Mutations in a 77-residue minibinder against a dinitrogenase iron-molybdenum cofactor biosynthesis domain-containing protein from Gammaproteobacteria

Target sequence: MELPDVERIGFGVIADKDEHAPVFSHSDRFWIVDLKRRKEVIWSEYRDNPYVQTCKEKYPNPSAIGDHPCDEELEIYRKIGEMLKDCKYVSGQNFGNYAADALEAAGTEAMMNFSHQPQEWVDSLIEARGYAGYRD

Starting binder: MKSAIEKAIAEIREAVKKNGASEISRVRLMRKGDDDLVFTVKFKSGAEIEVELLNATPEDKEALFDLYFELRQHVKR

Folding the sequences together gives this model.
Amino acid sequence: MELPDVERIGFGVIADKDEHAPVFSHSDRFWIVDLKRRKEVIWSEYRDNPYVQTCKEKYPNPSAIGDHPCDEELEIYRKIGEMLKDCKYVSGQNFGNYAADALEAAGTEAMMNFSHQPQEWVDSLIEARGYAGYRD
Amino acid sequence: MKSAIEKAIAEIREAVKKNGASEISRVRLMRKGDDDLVFTVKFKSGAEIEVELLNATPEDKEALFDLYFELRQHVKR
């Protein structure tokens, strides 16, 4: 399979592309990147997280399996998923299980990224020309 | 000689070999604690493997992340 012509990647960030939010739902914004054939960024934008204050105040910890999130919390995750459903995947440092479920339900997925901040991750993909030995 | 990370990777790869990579329906890598990770693979059959790695070093985290990124390629959406 050849490299996709364009991959859209989302990132949960504090302020900008230099730093992931430590908890995904507490992101100030989402950084969205279109990466062409893993050679270059051809477009990017920020999408504000309208739920950041509510999540920080009311839901400070990632939900675990066996927790019982209230309807408000689940609806917030669903709406975040809708905001990001155009992404192939969404990168973050830490996701709760219900936030990860919401991303999957929207048609994307949560990718836990331990080693790289958002810009660093994009740079690493470009430098490696994608994993699995992609070629031009 | 196998380290915990090598044993974890081997267990995951054996489950994938047994069940078939094309049968993977979900791959998930999550935190249980600061350095405690849980790797889950679910198959279309309903079979599931969950492997926990405690006290993961940065190298361990990177290795599990690389495996996650490799295996997720098989999930069709």
């Amino acid at each position: 399979m050849e490299l996709p012509d364009v991959e859209r990647i989302g990132f949960g960030v504090i302020a900008d592309k230099d730093e992931h939010a430590p908890v995904f739902s507490h992101s100030d914004r989402f950084w969205i990147v279109d990466l062409k054939r893993r050679k270059e960024v051809i477009w990017s934008e920020y999408r504000d997280n309208p739920y950041v204050q509510t999540c920080k105040e009311k839901y400070p910890n990632p939900s675990a399996i066996g927790d019982h999130p209230c309807d408000e919390e689940l609806e917030i995750y669903r709406k975040i998923g809708e905001m990001l459903k155009d992404c192939k995947y969404v990168s973050g440092q830490n996701f709760g299980n219900y936030a990860a479920d919401a991303l999957e339900a929207a048609g994307t997925e949560a990718m836990m990224n331990f080693s790289h901040q958002p810009q660093e991750w994009v740079d690493s993909l470009i430098e490696a020309r994608g994993y699995a030995g992609y070629r031009d | 000689m196998k380290s915990a990370i090598e044993k974890a990777i081997a267990e995951i790869r054996e489950a994938v070999k047994k069940n078939g990579a094309s049968e993977i329906s979900r791959v998930r890598l999550m935190r249980k604690g600061d350095d405690d990770l849980v790797f889950t693979v679910k198959f279309k059959s309903g079979a599931e493997i969950e492997v926990e790695l405690l006290n993961a070093t940065p190298e361990d985290k990177e290795a599990l992340f690389d495996l996650y990124f490799e295996l997720r390629q098989h999930v069709k959406r």

Every structure and outcome here is a computed prediction, with no laboratory measurement behind it.

(1) The starting binder, the first parent, receives valine in place of Leu29 and leucine in place of Met30. These first-strand residues respectively graze target Met112 and rest on target Phe95. Adding the pair is expected to make binding weaker, so the parent stays. No reliable pose emerges, and neither mutation can be singled out.

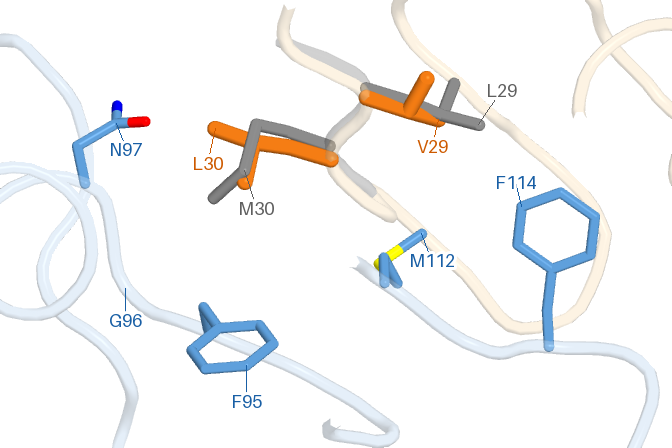
Binder Val29 and Leu30 near target Phe95 and Met112, with old side chains gray, new ones orange and target residues blue. Only one of the repeated predictions is pictured each time, with dashes for its possible hydrogen bonds; the discussion ignores those that don't recur across predictions.

(2) Methionine goes in place of Arg72, a second-helix residue salt-bridged to target Glu109. The variant is predicted to bind about as well as the parent, which is retained. Met72 lies against Glu109, and binder Tyr68 loses its hydrogen bond to that glutamate, suggesting that both polar links are dispensable.

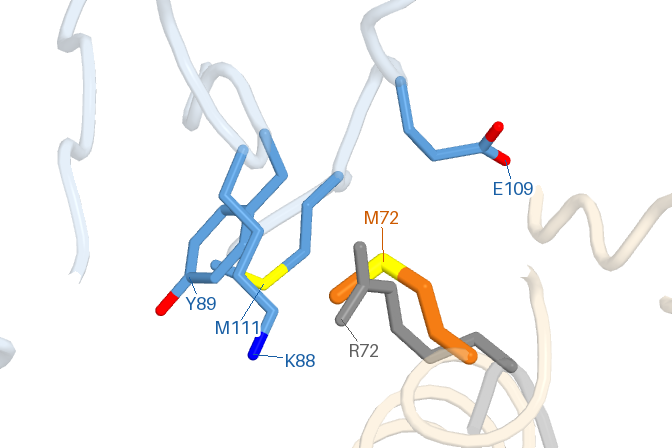
Methionine in place of Arg72, with target Lys88, Tyr89 and Glu109.

(3) Alanine goes in place of Phe69, which lies against target Met111 and Trp121 from the second helix. Put simply, this is predicted to make the binder stick less tightly, and the parent stays. The pose becomes uncertain, probably because a methyl group cannot cover the hydrophobic surface that the ring does.

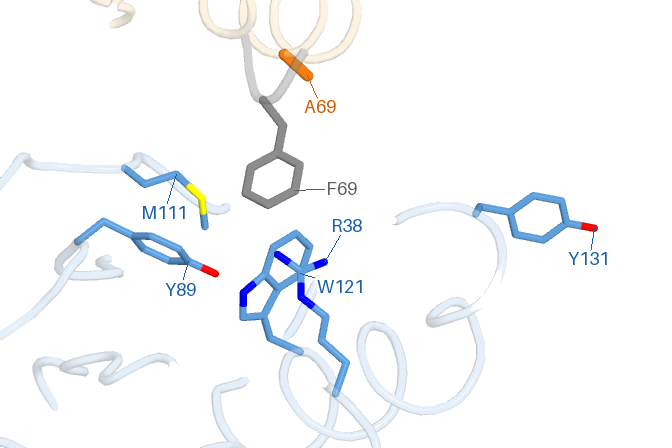
Alanine in place of Phe69, with target Tyr89, Met111 and Trp121.

(4) This variant has arginine in place of Met30, which touches target Phe95, and glutamine in place of Phe65, a second-helix residue against target Met112 and Trp121. Should the binder carry both, its affinity is predicted to rise, so it becomes the parent. Arg30 forms salt bridges with target Asp101 and Glu104, hydrogen-bonds to Asn97 and contacts Ala100, while binder Arg26 loses its bridge to Glu104. Gln65 hydrogen-bonds to the backbone of target Phe114 and Ser115 and to the serine side chain. Arginine plausibly suits the acidic helix and glutamine the loop's polar groups, but their contributions cannot be separated.

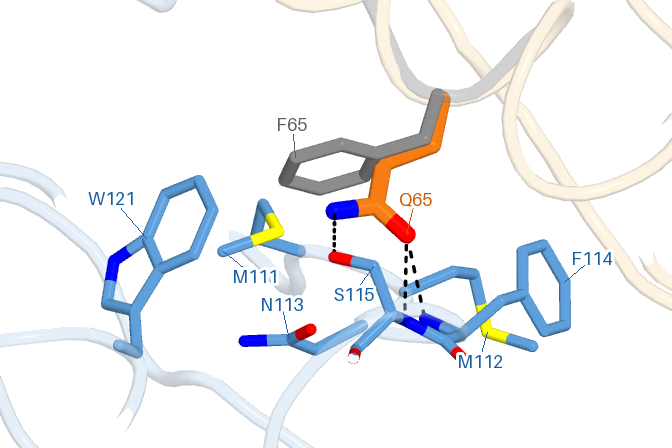
Glutamine in place of Phe65, with target Asn113, Phe114, Ser115 and Trp121.

(5) Lysine goes in place of the terminal Arg77, which hydrogen-bonds to the backbone of target Gly107 and Thr108. The binder bearing it is expected to stick as well as the parent, which is kept. Lys77 finds no lasting partner, so those bonds apparently add little.

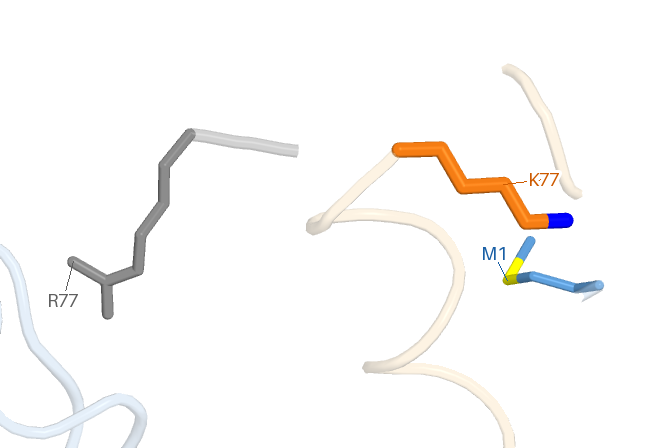
Lysine in place of Arg77 near target Met1, with the old binder laid onto the new pose.

(6) The mutations are glutamine in place of Arg31, aspartate in place of Pro58, tyrosine in place of Phe69 and glutamate in place of Gln73. First-strand Arg31 hydrogen-bonds to the target Gln93 backbone and touches Asn94 and Met112; Phe69 meets target Tyr89, Met111 and Trp121. The other two, on the second helix, have no stable contacts. Adding all four should make predicted binding weaker, so the parent stands. No dependable pose is available to show why.

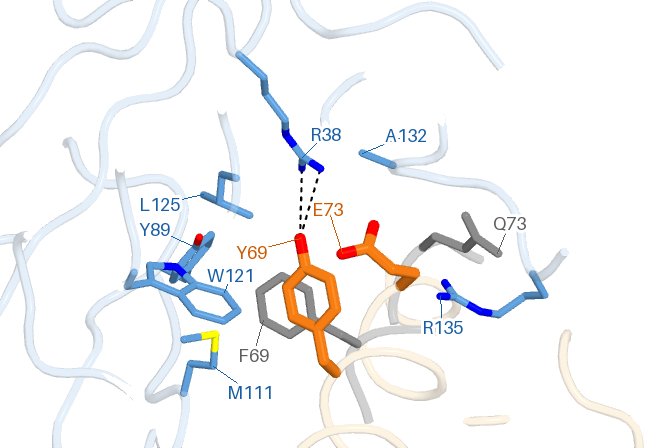
Tyrosine in place of Phe69 and glutamate in place of Gln73, with target Arg38, Tyr89 and Trp121.

(7) Glutamate in place of Gln73, which has no steady target partner, is now tested alone. The variant is expected to bind about as well as the parent and is not adopted. Glu73 also stays unpaired, so it seems insufficient to explain variant 6.

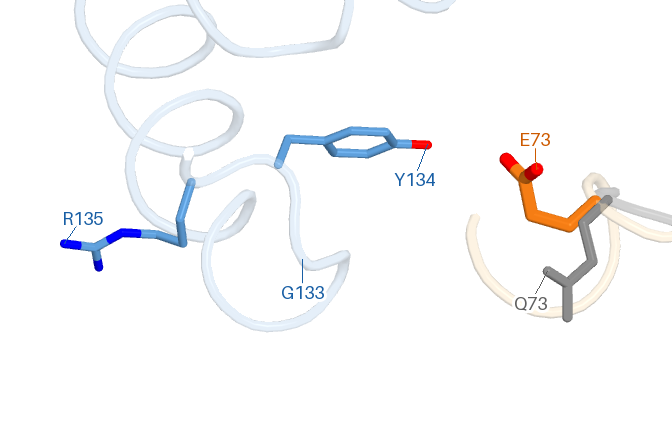
Glutamate in place of Gln73, with target Gly133, Tyr134 and Arg135.

(8) Isoleucine goes in place of both Lys32, a loop residue grazing target Ala64, and Gln65, which hydrogen-bonds to target Phe114 and Ser115. Put simply, the pair is predicted to make the binder stick far less tightly, and it is dropped. The complex cannot be modelled confidently. Isoleucine cannot make the glutamine's side-chain hydrogen bonds, though the change at 32 may also contribute.

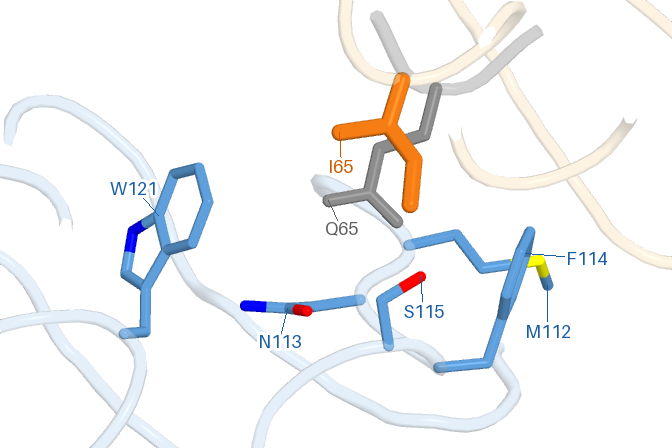
Isoleucine in place of Gln65, with target Asn113, Phe114 and Ser115.

(9) This variant has alanine in place of Ser25, tyrosine in place of Arg31, tryptophan in place of Tyr68 and glutamate in place of Gln73. First-strand Ser25 and helical Gln73 lack steady contacts, Arg31 meets target Gln93, Asn94 and Met112, and Tyr68 hydrogen-bonds to target Glu109 and touches Met111. Should the binder carry all four, its predicted affinity rises, making it the new parent. Tyr31 lies against target Asn94, Met112 and Phe114, and Trp68 against Glu109 and Met111. Glu73 now forms a salt bridge with target Arg38, despite nearing the like-charged Glu7, while Ala25 stays free. Aromatic packing may account for the gain, but no mutation is isolated in this setting.

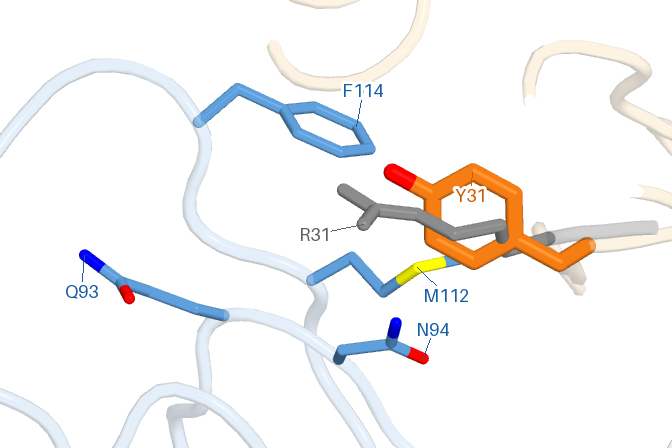
Tyrosine in place of Arg31, with target Gln93, Asn94, Met112 and Phe114.

(10) The mutations are aspartate in place of Arg28, arginine in place of Lys32, phenylalanine in place of Trp68 and alanine in place of Phe69. On the target, first-strand Arg28 pairs with Glu104, Lys32 brushes Ala64 and Ile65, Trp68 covers Glu109 and Met111, and Phe69 touches Arg38, Tyr89, Met111, Trp121 and Leu125. The binder bearing these is predicted to stick far worse than the parent, which remains. No credible pose results. Ala69 is already unfavorable in variant 3, and Asp28 could additionally repel Glu104.

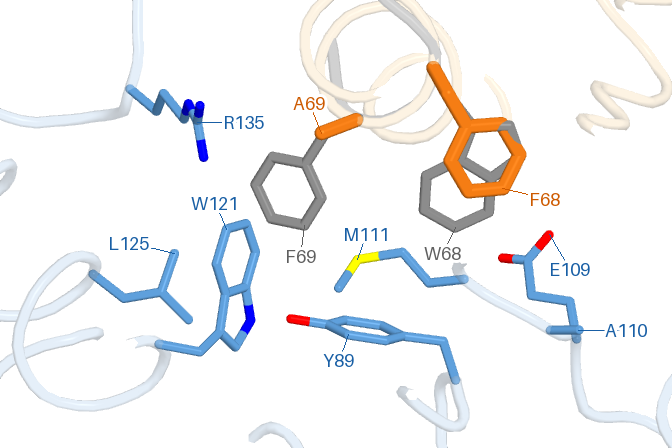
Alanine in place of Phe69 and phenylalanine in place of Trp68, laid onto the earlier pose beside target Tyr89, Met111 and Trp121.

(11) The second helix receives arginine in place of Gln65, glutamate in place of Asp66, glycine in place of Trp68 and tyrosine in place of Phe69. Gln65 hydrogen-bonds along target Asn113 to Ser115, Asp66 has no steady partner, and the two rings flank target Met111. Adding these is expected to make binding much weaker, so the parent is unchanged. The pose is unresolved; glycine removes a large packing surface and may loosen the helix, but the cause is not isolated.

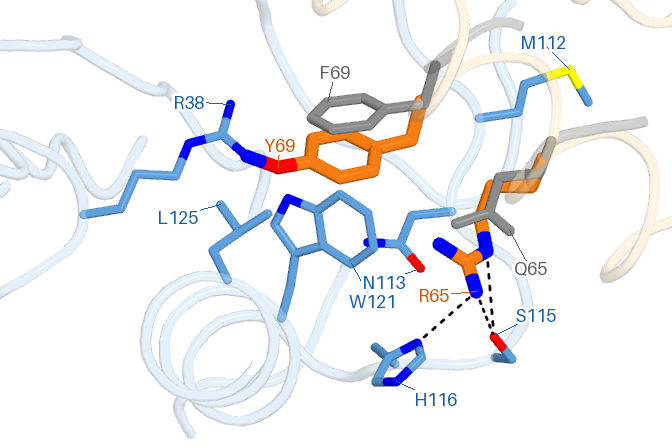
Arginine in place of Gln65 and tyrosine in place of Phe69, with target Asn113, Ser115 and Trp121.

(12) Serine goes in place of Arg72, which pairs with target Glu109 and touches Tyr89 but sits near the positive Lys88. The variant is predicted to bind more avidly than the parent, and replaces it. Ser72 only grazes Glu109, binder Arg77 takes over the salt bridge, and binder Phe69 leaves target Met111. Relief of repulsion may help, but uncharged methionine brings no gain in variant 2, so the room left by a small side chain may also matter.

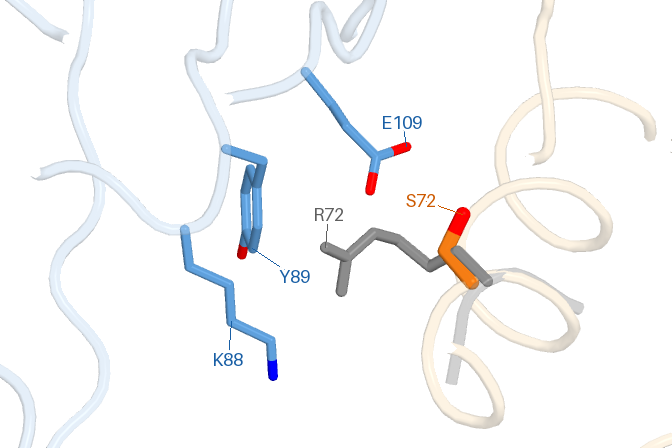
Serine in place of Arg72, with target Lys88, Tyr89 and Glu109.

(13) This variant has glutamate in place of Arg28, which pairs with target Glu104, and isoleucine in place of Lys61, a second-helix residue resting on target Phe114. Put simply, these are predicted to make the binder stick far less tightly, and neither is kept. Glu28 faces a like charge in Glu104. Ile61 touches target Met112 and Phe114, but binder Glu62 and Gln65 stop packing against Phe114. Either change could be responsible.

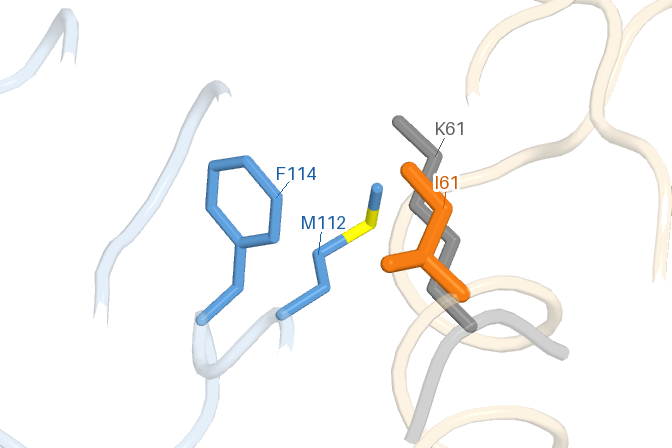
Isoleucine in place of Lys61 in the double mutant, with target Met112 and Phe114.

(14) Isoleucine in place of Lys61, the residue on target Phe114, is tested alone. Should the binder carry it, its affinity is predicted to fall sharply, so the parent stays. Ile61 still touches Phe114, but binder Glu62 loses that contact and Gln65 trades a hydrogen bond to target Asn113 for one to the Met112 backbone. The branched side chain may disturb its neighbors, although these shifts hardly explain so large a loss. The cost of Glu28 in variant 13 remains unknown.

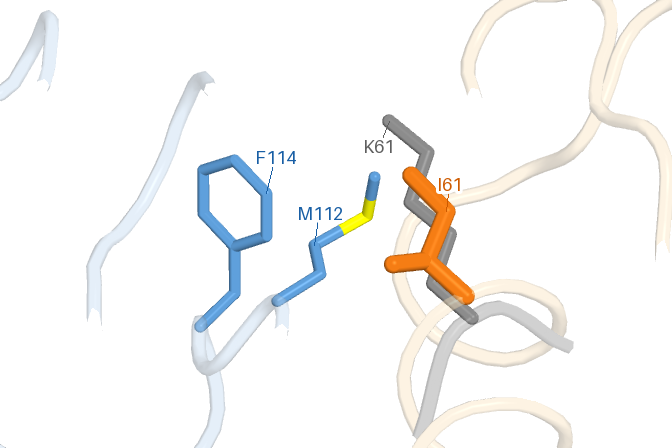
Isoleucine alone in place of Lys61, with target Met112 and Phe114.

(15) The mutations are valine in place of Leu29, aspartate in place of Tyr31, tyrosine in place of Phe69 and serine in place of Glu73. On the target, Leu29 touches Met112; Tyr31 covers Asn94, Met112 and Phe114; Phe69 meets Arg38, Tyr89, Trp121 and Leu125; and Glu73 pairs with Arg38. The binder bearing these is expected to stick far worse than the parent, which is retained. Val29 shifts to Phe114, Asp31 merely grazes Met112, Tyr69 hydrogen-bonds to Arg38 but leaves Leu125, and Ser73 forfeits the salt bridge. Exchanging a ring for a charge beside hydrophobic residues is one plausible cause among several.

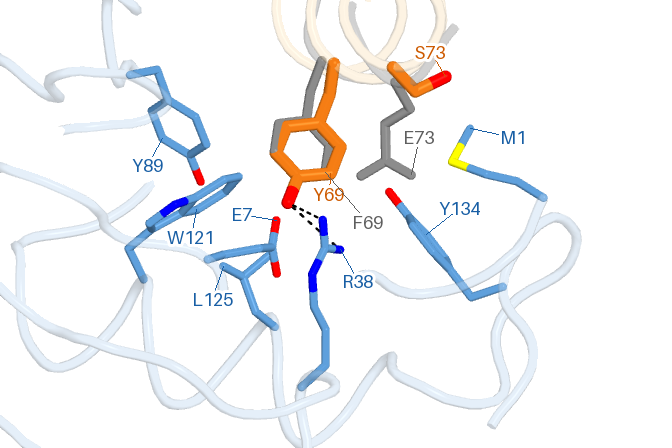
Tyrosine in place of Phe69 and serine in place of Glu73, with target Arg38, Tyr89 and Trp121.

(16) Phenylalanine goes in place of Leu29, which rests on target Met112. Adding it should make predicted binding weaker, and the parent is kept. Phe29 reaches both Met112 and Phe114, while binder His74 leaves target Met1 and Arg77 shifts toward target Lys88. The contacts offer no clear explanation, though the ring may nudge the binder out of position.

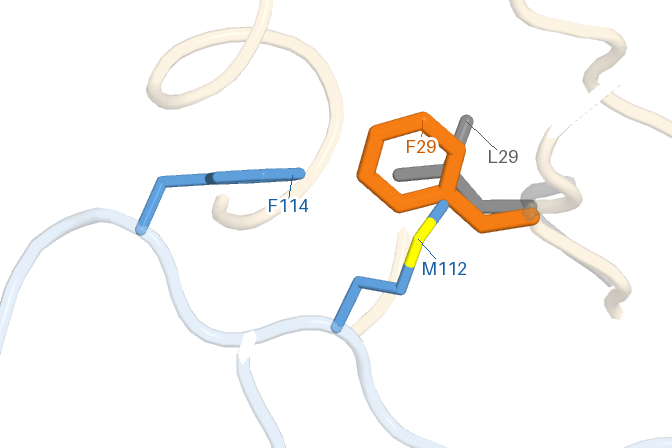
Phenylalanine in place of Leu29, with target Met112 and Phe114.

(17) Leucine goes in place of Phe69, which lies among target Arg38, Tyr89, Trp121 and Leu125. The variant is predicted to bind less avidly than the parent and is set aside. Leu69 touches only Met111 and Trp121, suggesting that, like alanine, it underfills the site.

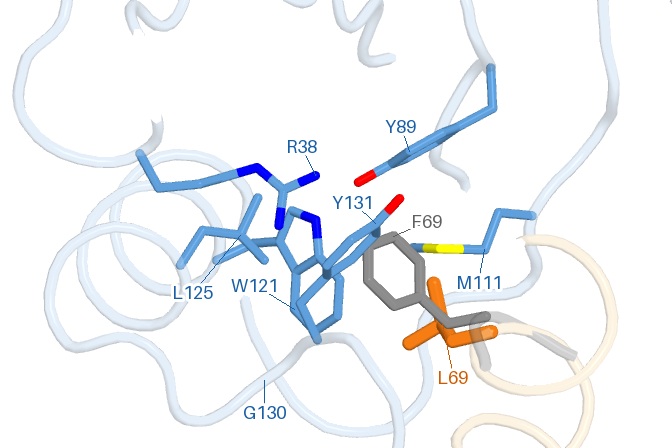
Leucine in place of Phe69, with target Tyr89, Met111, Trp121 and Leu125.

The best design is variant 12, which also carries the mutations of variants 4 and 9. Its interface is confidently modelled, and its predicted binding is far stronger than that of the starting binder.

Final binder: MKSAIEKAIAEIREAVKKNGASEIARVRLRYKGDDDLVFTVKFKSGAEIEVELLNATPEDKEALQDLWFELSEHVKR

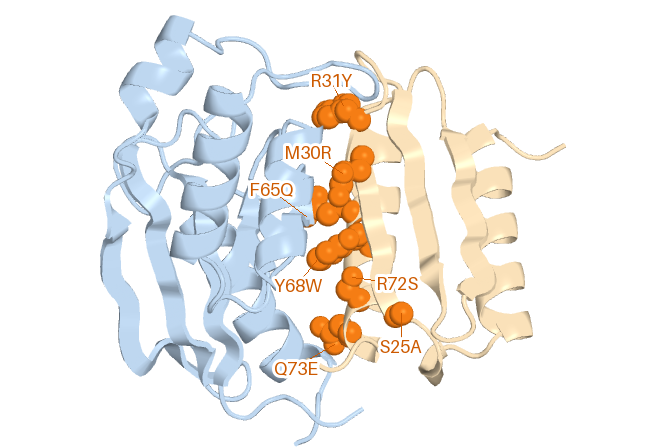
The final complex, with the target pale blue, the binder pale orange and side chains that differ from the start as orange spheres.

The predictions favor a binder whose first strand presents Arg26, Arg28 and Arg30 to the target's acidic helix at Asp101 and Glu104, with Leu29 and Tyr31 against target Met112 and Tyr31 also on Phe114. On the second helix, they favor Lys61 against target Phe114, Gln65 hydrogen-bonding along target Asn113 to Ser115, Trp68 over target Met111, and Phe69 among target Tyr89, Trp121 and Leu125. A small residue at binder position 72 appears to suit the surface near target Lys88 and Glu109. Support for Arg30, Tyr31, Gln65 and Trp68 comes only from combined mutations, and positions 73 and 77 seem more tolerant.

Single mutations argue against phenylalanine at binder position 29, isoleucine at 61, and alanine or leucine at 69. Acidic residues at 28 or 31, valine at 29, isoleucine or arginine at 65, glycine at 68 and tyrosine at 69 occur only in combinations predicted to bind worse, so they are suspect rather than individually excluded.